Scientist: A tyrosine on a helix, next to a lysine and near a patch of aromatic rings, marks this site on the bacterial endoribonuclease YbeY.

The target sequence is: MNTGKFNRVNFEINKLTPDKTSVVFLKKIAENTVKIIKLKGFNEISIAIVCNTRMKNLNRKYRGKNETTDVLAFDYGEIFICLPQAKRQAKKIKHSLKKELAILLIHGILHLAGYNDRTKSGYNKMVKLQEDLCQRTI

The starting binder, a nanobody, is: QVQLQESGGGLVQAGGSLRLSCKASGITFSTYWMTWYRQAPGKERELVALINDVGGINTVDSVKGRFTISRDNVQNTVYLEMNNLKPEDTAVYYCNAFNLRTGLDYWGQGTQVTVSS

The predicted pose of the binder on its target:
């Protein structure tokens, strides 16, 4: 039976700057996340792993901030993750790059689902869900 | 040389419709993210709608359902269909072309939209 309500979301992962983290691992994180939060309204989600320059261009142009950031999500279903920023954050927090990329990917998907971190309640809910999802898949 | 030429602005009564066009030359249009911005008097320029190089669309909440962005890569033109216009929509509307890979960023000169009550 074809049930259009729960059509599988297709993930495309584009590494525009190379790293060792498995595409299969990142797809598994994304798949588990959308399944658990029951994300709707997307047939495809694209994830791009980018360098500082490209992320700074995006953040300046579309968020008005002349600086790099770790993750940006666009409502049409694209998530950009800055690899150098993720590396710096992983070192600072003392966990693997693999875990940091997973957290940032989950964060991007939660934003596509309408979660926000502008309120303390929303922030706390997002952080808790991110950690829970990360533990289930790593 | 790169040119972005907006047209279709004007004076319209509240509830009316306008269609803005922006014709691009001097770029490989299909590779650019195209965006409409607007700037009301005394306010900062704000993003209204974007359409990326593969047809992904992002529209701000204040105009969602009323404004529709589209592109024609054969005519090198991006459009903004504006329906149910309100006085708050009064602004100069600017076309923008942005290349994500190179960071190249071009602006049109703007077209005035005025919505009277």
């Amino acid at each position: 039976m074809n049930t259009g309500k729960f059509n599988r979301v297709n993930f495309e992962i584009n590494k525009l700057t190379p790293d060792k983290t498995s595409v299969v691992f990142l797809k598994k994180i994304a798949e588990n996340t959308v399944k658990i939060i029951k994300l709707k309204g997307f047939n495809e989600i694209s994830i791009a792993i980018v360098c500082n320059t490209r992320m700074k261009n995006l953040n300046r142009k579309y968020r008005g901030k002349n600086e790099t950031t770790d993750v940006l999500a666009f409502d049409y279903g694209e998530i950009f993750i800055c690899l150098p920023q993720a590396k710096r954050q992983a070192k600072k927090i003392k966990h693997s790059l693999k875990k940091e990329l997973a957290i940032l990917l989950i964060h991007g998907i939660l934003h596509l689902a309408g979660y926000n971190d502008r309120t303390k309640s929303g922030y706390n809910k997002m952080v808790k869900l991110q950690e829970d999802l990360c533990q289930r898949t790593i | 040389q790169v040119q972005l030429q907006e047209s279709g602005g004007g004076l319209v009564q509240a509830g009316g419709s306008l269609r803005l066009s922006c014709k691009a030359s001097g770029i490989t249009f299909s590779t650019y993210w195209m965006t409409w911005y607007r700037q009301a008097p005394g306010k900062e320029r704000e993003l209204v709608a974007l359409i990326n190089d593969v047809g992904g669309i992002n529209t701000v909440d204040s105009v969602k359902g009323r404004f529709t962005i589209s592109r024609d890569n054969v005519q090198n033109t991006v459009y903004l269909e504006m329906n149910n216009l309100k006085p708050e929509d009064t602004a100069v509307y600017y076309c923008n072309a942005f290349n994500l890979r190179t960071g190249l960023d071009y602006w049109g000169q703007g077209t005035q939209v005025t919505v009277s009550s």

Numbering runs sequentially along each chain, without an antibody scheme. How do the two meet?

Colleague: All structures and effects here are computed predictions, with no experiment to confirm them. That tyrosine, target Y62, touches binder W33 in CDR1, L47 in the framework, L50 in CDR2 and F98 in CDR3. The lysine, target K61, makes a hydrogen bond with binder N96 and a salt bridge with D105.

Scientist: What does G103→L in CDR3 do in the first round?

Colleague: The predicted effect is negative. The glycine only grazes target N57, and with leucine the binder has no reliable placement. The loop may need a small or flexible residue here.

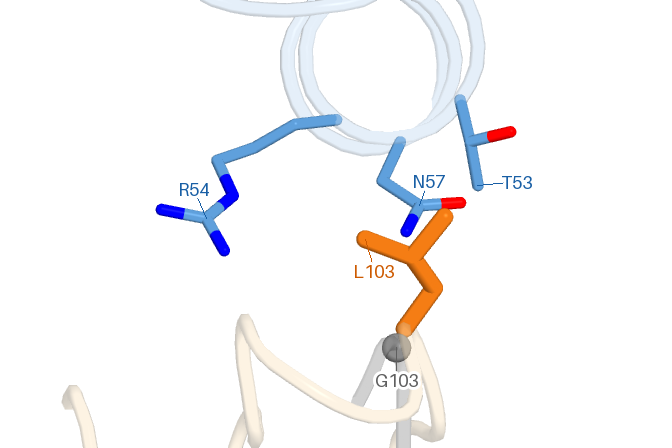
G103→L overlaid on the earlier pose near target T53, R54 and N57, with the old side chain gray, the new one orange and target residues blue. These views use one predicted model apiece and draw its polar contacts as dashes; the discussion ignores those that don't recur across predictions.

Scientist: And W33→M/I57→L/F98→Y?

Colleague: That is predicted to be damaging. Binder W33 rests on target L58, Y62 and F80, and F98 on N57, K61 and Y62, while I57 just brushes Y76. The variant's pose is uncertain. Losing tryptophan's broad ring could matter, but no replacement is isolated.

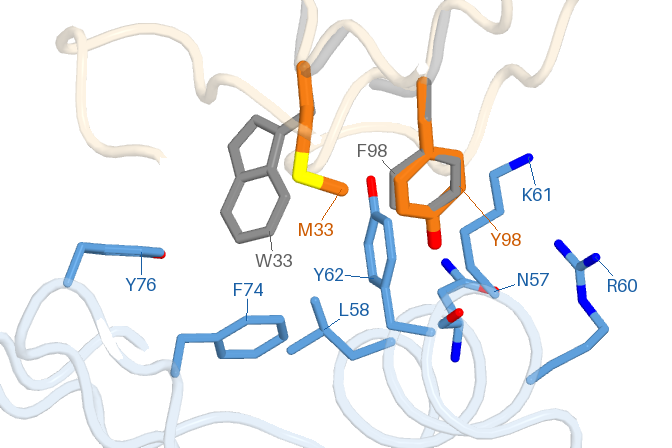
F98→Y and W33→M on the earlier pose, near target L58, K61 and Y62.

Scientist: What about W33→V/L100→W/R101→W?

Colleague: The predicted effect is again negative, and no dependable pose emerges. Binder L100 originally lies against target R54 and L58, with R101 skimming R54. Extra bulk in CDR3 apparently cannot make up for shrinking W33.

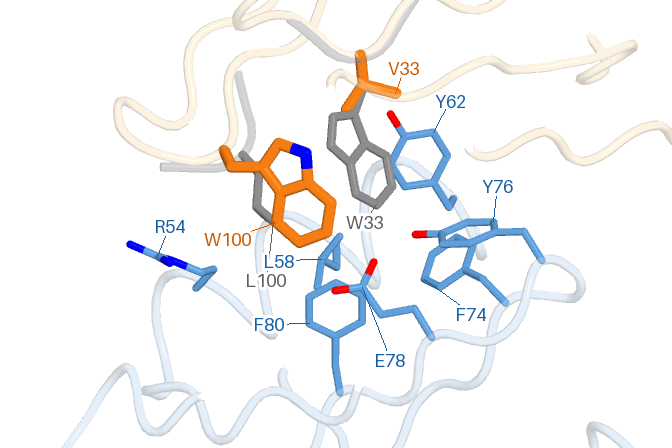
L100→W and W33→V on the earlier pose, near target R54, L58, Y62 and F80.

Scientist: How does F98→T/L100→E/R101→Y fare?

Colleague: It is predicted to be damaging. Binder F98 and L100 cover the target helix from R54 to Y62, and polar substitutes plausibly cover it less well, though the new contacts are too uncertain to read.

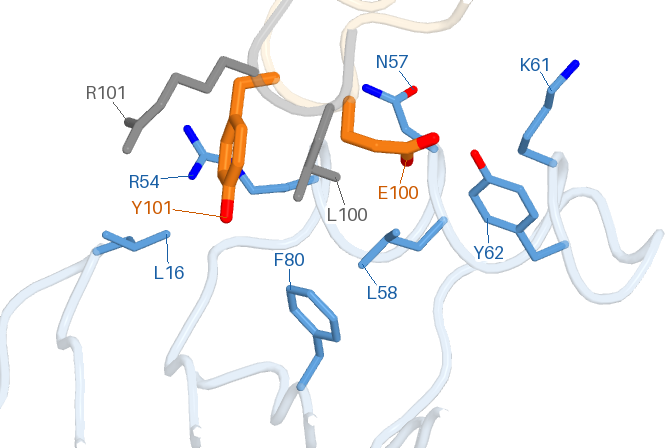
R101→Y and L100→E on the earlier pose, near target L16, R54 and L58.

Scientist: And G56→M in CDR2?

Colleague: Its predicted effect is negative. The glycine has no stable contact with the target and the variant has no trustworthy pose, so contacts don't explain this.

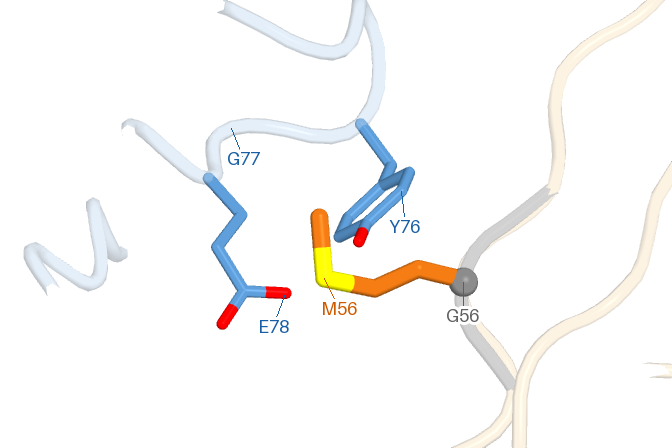
G56→M on the earlier pose, beside target Y76, G77 and E78.

Scientist: What happens with N58→V in the same loop?

Colleague: The predicted effect is strongly positive, and this becomes the running best. Asparagine hardly reaches target D75 and Y76, whereas valine sits against Y76. A compact nonpolar side chain probably suits that ring, outweighing binder D105's lost packing against target K61.

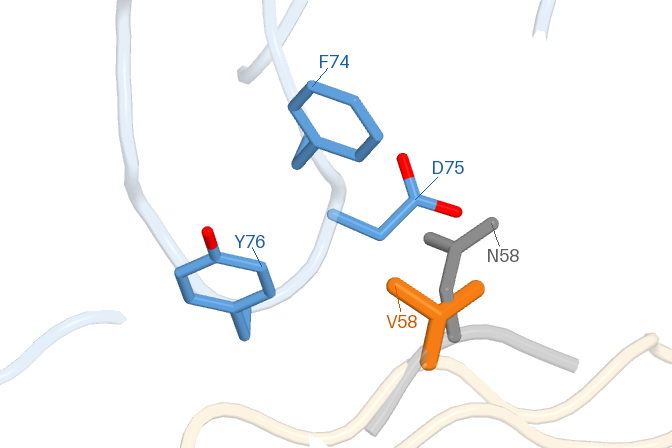
N58→V beside target F74, D75 and Y76.

Scientist: With V58 carried forward, what does F98→W do?

Colleague: It is predicted to be severely damaging. Phenylalanine fits against target N57, K61 and Y62, but tryptophan leaves the binder without a clear placement. The larger ring may not fit in these surroundings.

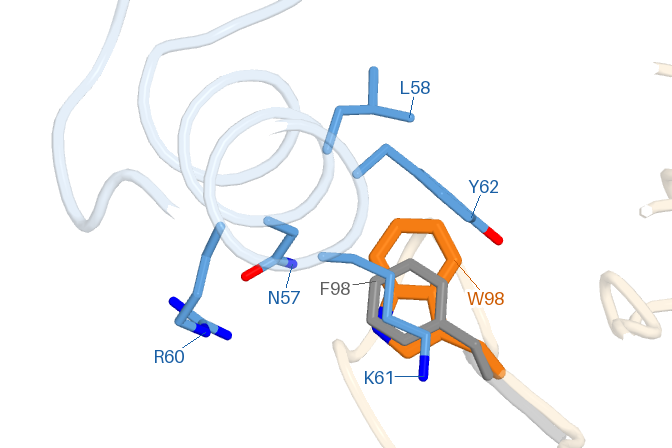
F98→W near target N57, L58, K61 and Y62.

Scientist: And N52→S in CDR2?

Colleague: It is predicted to be tolerated, with little change, so the running best stands. Asparagine hydrogen-bonds to target Y76, while serine touches I36 and bonds to its backbone. The binder sits differently, so this says little about local fit.

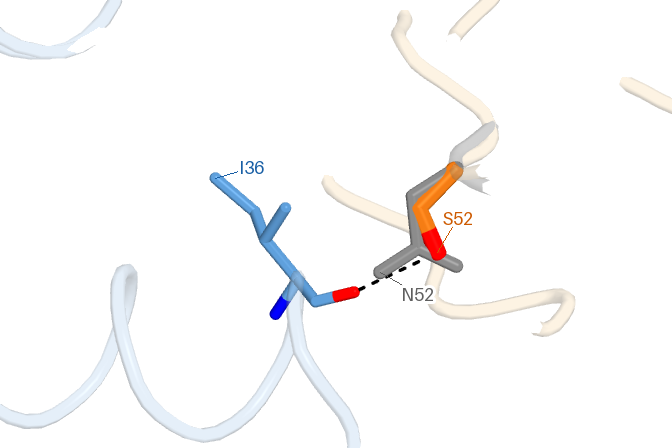
N52→S beside target I36, with the old binder overlaid on the new pose.

Scientist: What comes of L50→F/F98→W/T102→S?

Colleague: This is predicted to be advantageous and becomes the running best. Binder F50 keeps target Y62 and adds F74 and Y76. W98 extends its position's reach to R54 and L58. Where T102 grazed N57, S102 makes a backbone hydrogen bond to R54. Elsewhere, binder Y37 bonds to target K61's backbone, N52 bonds to E78, and L100 gains L16, although W33 and L100 give up some contacts. Since F98→W alone is damaging, its value seems to depend on the accompanying replacements.

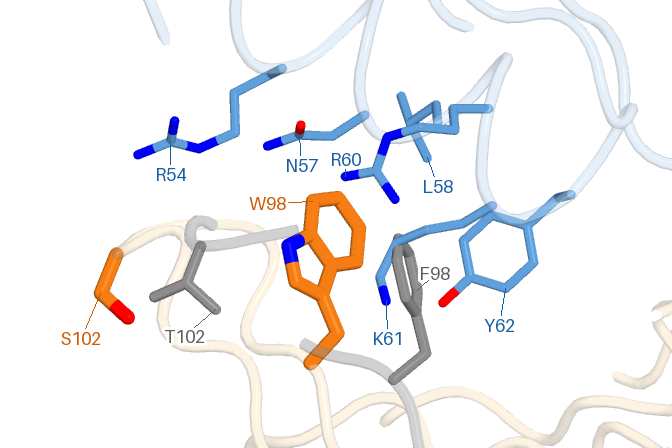
F98→W and T102→S near target R54, N57, L58, K61 and Y62.

Scientist: On that design, how about N52→S/N96→D?

Colleague: The predicted effect is positive, and both are carried forward. In CDR3, D96 turns a hydrogen bond with target K61 into a salt bridge. Binder S52 loses the bonds to target Y76 and E78, while W33 gains F74. Charge pairing is a plausible reason, but this round doesn't separate the replacements.

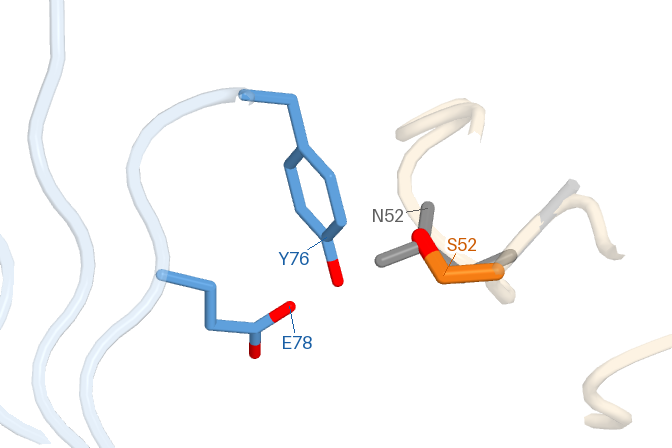
N52→S beside target Y76 and E78.

Scientist: What about G56→L/R101→K?

Colleague: The pair is predicted to be highly damaging. Binder G56 lightly touches target Y76, and R101 leans on L16; afterwards the pose is unreliable. Together with G56→M, this suggests that position 56 needs glycine's size or flexibility, though the lysine may contribute.

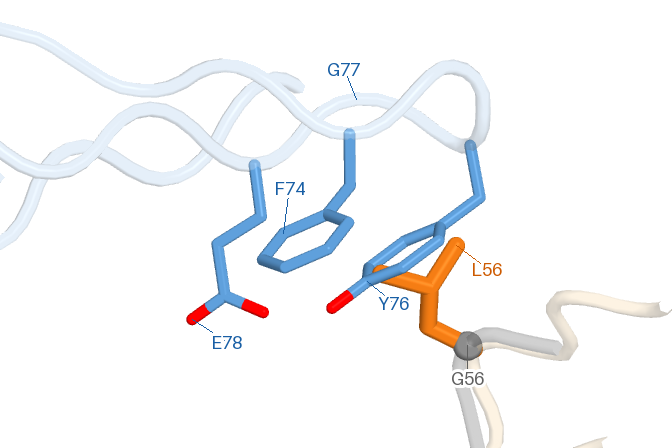
G56→L on the earlier pose, near target F74, Y76 and E78.

Scientist: And D96→W?

Colleague: The predicted effect is strongly negative. The salt bridge to target K61 disappears, and the binder adopts another pose, with W96 against target K125 and K128. A bulky neutral ring presumably fits poorly where aspartate met the lysine.

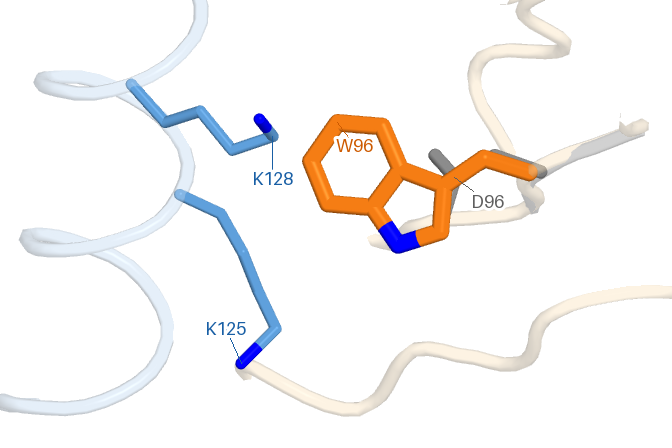
D96→W near target K125 and K128, with the old binder overlaid on the new pose.

Scientist: How does F50→V/L100→F compare?

Colleague: It has a large negative predicted effect. Binder V50 retains target Y62 but loses F74 and Y76. F100 keeps L16, F80 and the backbone bond to R54, yet neither it nor W98 still packs against R54. New contacts from binder T35 and V58 apparently cannot offset the thinner packing.

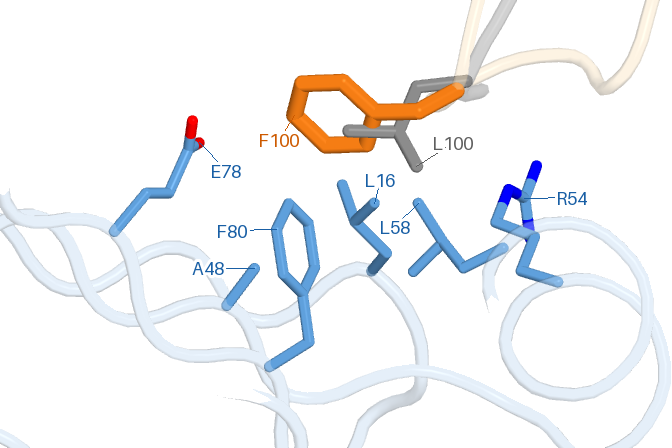
L100→F among target L16, R54, L58 and F80.

Scientist: What does L100→R/G103→N do?

Colleague: It is predicted to be very damaging. Binder R100 gains a salt bridge to target E78, and N103 a hydrogen bond to N57. However, leucine's packing against L16, R54 and F80 is gone, and binder W98 loses N57 while R101 loses L16. The new polar bonds seem a poor trade for that cover.

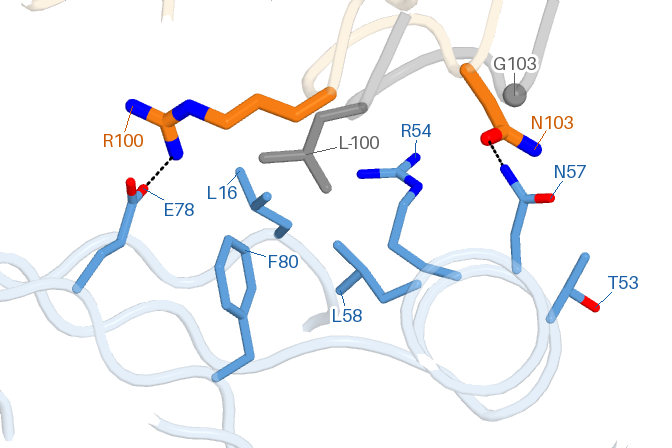
L100→R and G103→N near target L16, R54, N57, E78 and F80.

Scientist: And D96→F/R101→F/S102→Q?

Colleague: Here the predicted effect is sharply negative. Binder F96 touches target K61 but cannot pair with its charge. F101 keeps L16 and adds a backbone bond to R54, while Q102 and W98 lose their contacts with R54. The missing salt bridge may be part of the cost.

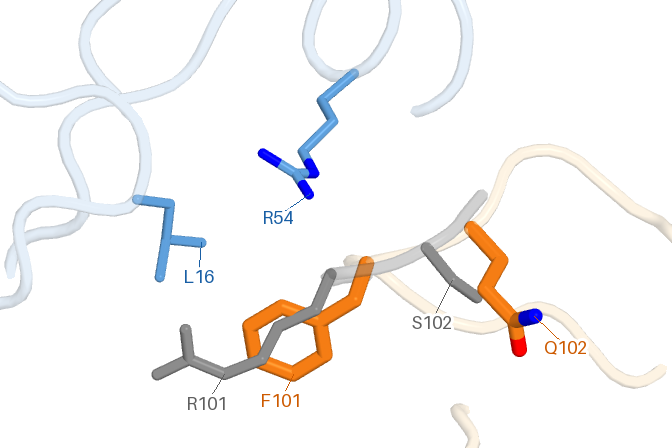
R101→F and S102→Q beside target L16 and R54.

Scientist: What about F50→Y/D96→G?

Colleague: That is predicted to be damaging. Binder Y50 holds target Y62 and F74 but loses Y76, and G96 offers K61 no partner. Binder T35, Y37 and L47 also lose their contacts, and D53 approaches the like-charged target E78. Either replacement could be responsible.

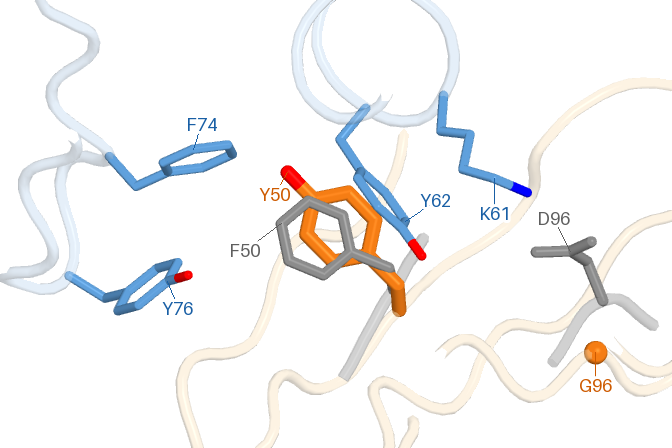
F50→Y and D96→G near target K61, Y62, F74 and Y76.

Scientist: Which design is best overall?

Colleague: The one from round ten, carrying L50→F/N52→S/N58→V/N96→D/F98→W/T102→S. Its predicted advantage over the start is large, and its interface is modelled with confidence.

Its sequence is: QVQLQESGGGLVQAGGSLRLSCKASGITFSTYWMTWYRQAPGKERELVAFISDVGGIVTVDSVKGRFTISRDNVQNTVYLEMNNLKPEDTAVYYCDAWNLRSGLDYWGQGTQVTVSS

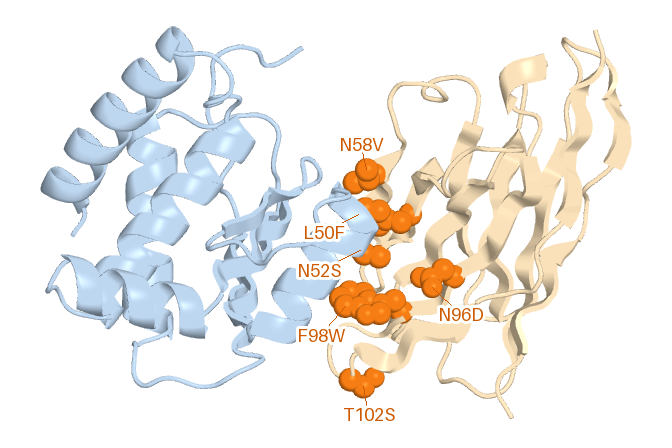
The final complex, with the target pale blue, the binder pale orange and side chains that differ from the start as orange spheres.

Scientist: So what does this target want from a binder?

Colleague: The predictions favor aromatic cover around target Y62 from binder W33, F50 and W98, supported by T35 and L47, with W98 favored only alongside F50 and S102. They favor a compact nonpolar side chain at binder position 58, against target Y76, and leucine at 100, against L16, R54 and F80. Target K61 is best met by acidic side chains at binder 96 and 105, with Y37 bonding to its backbone, while L100 and S102 make backbone hydrogen bonds with target R54.

They disfavor bulk at binder 56 and 96, and leucine at 103. On the weaker evidence of combined replacements, they also disfavor shrinking the rings at 33 and 50 or putting a charge at 100.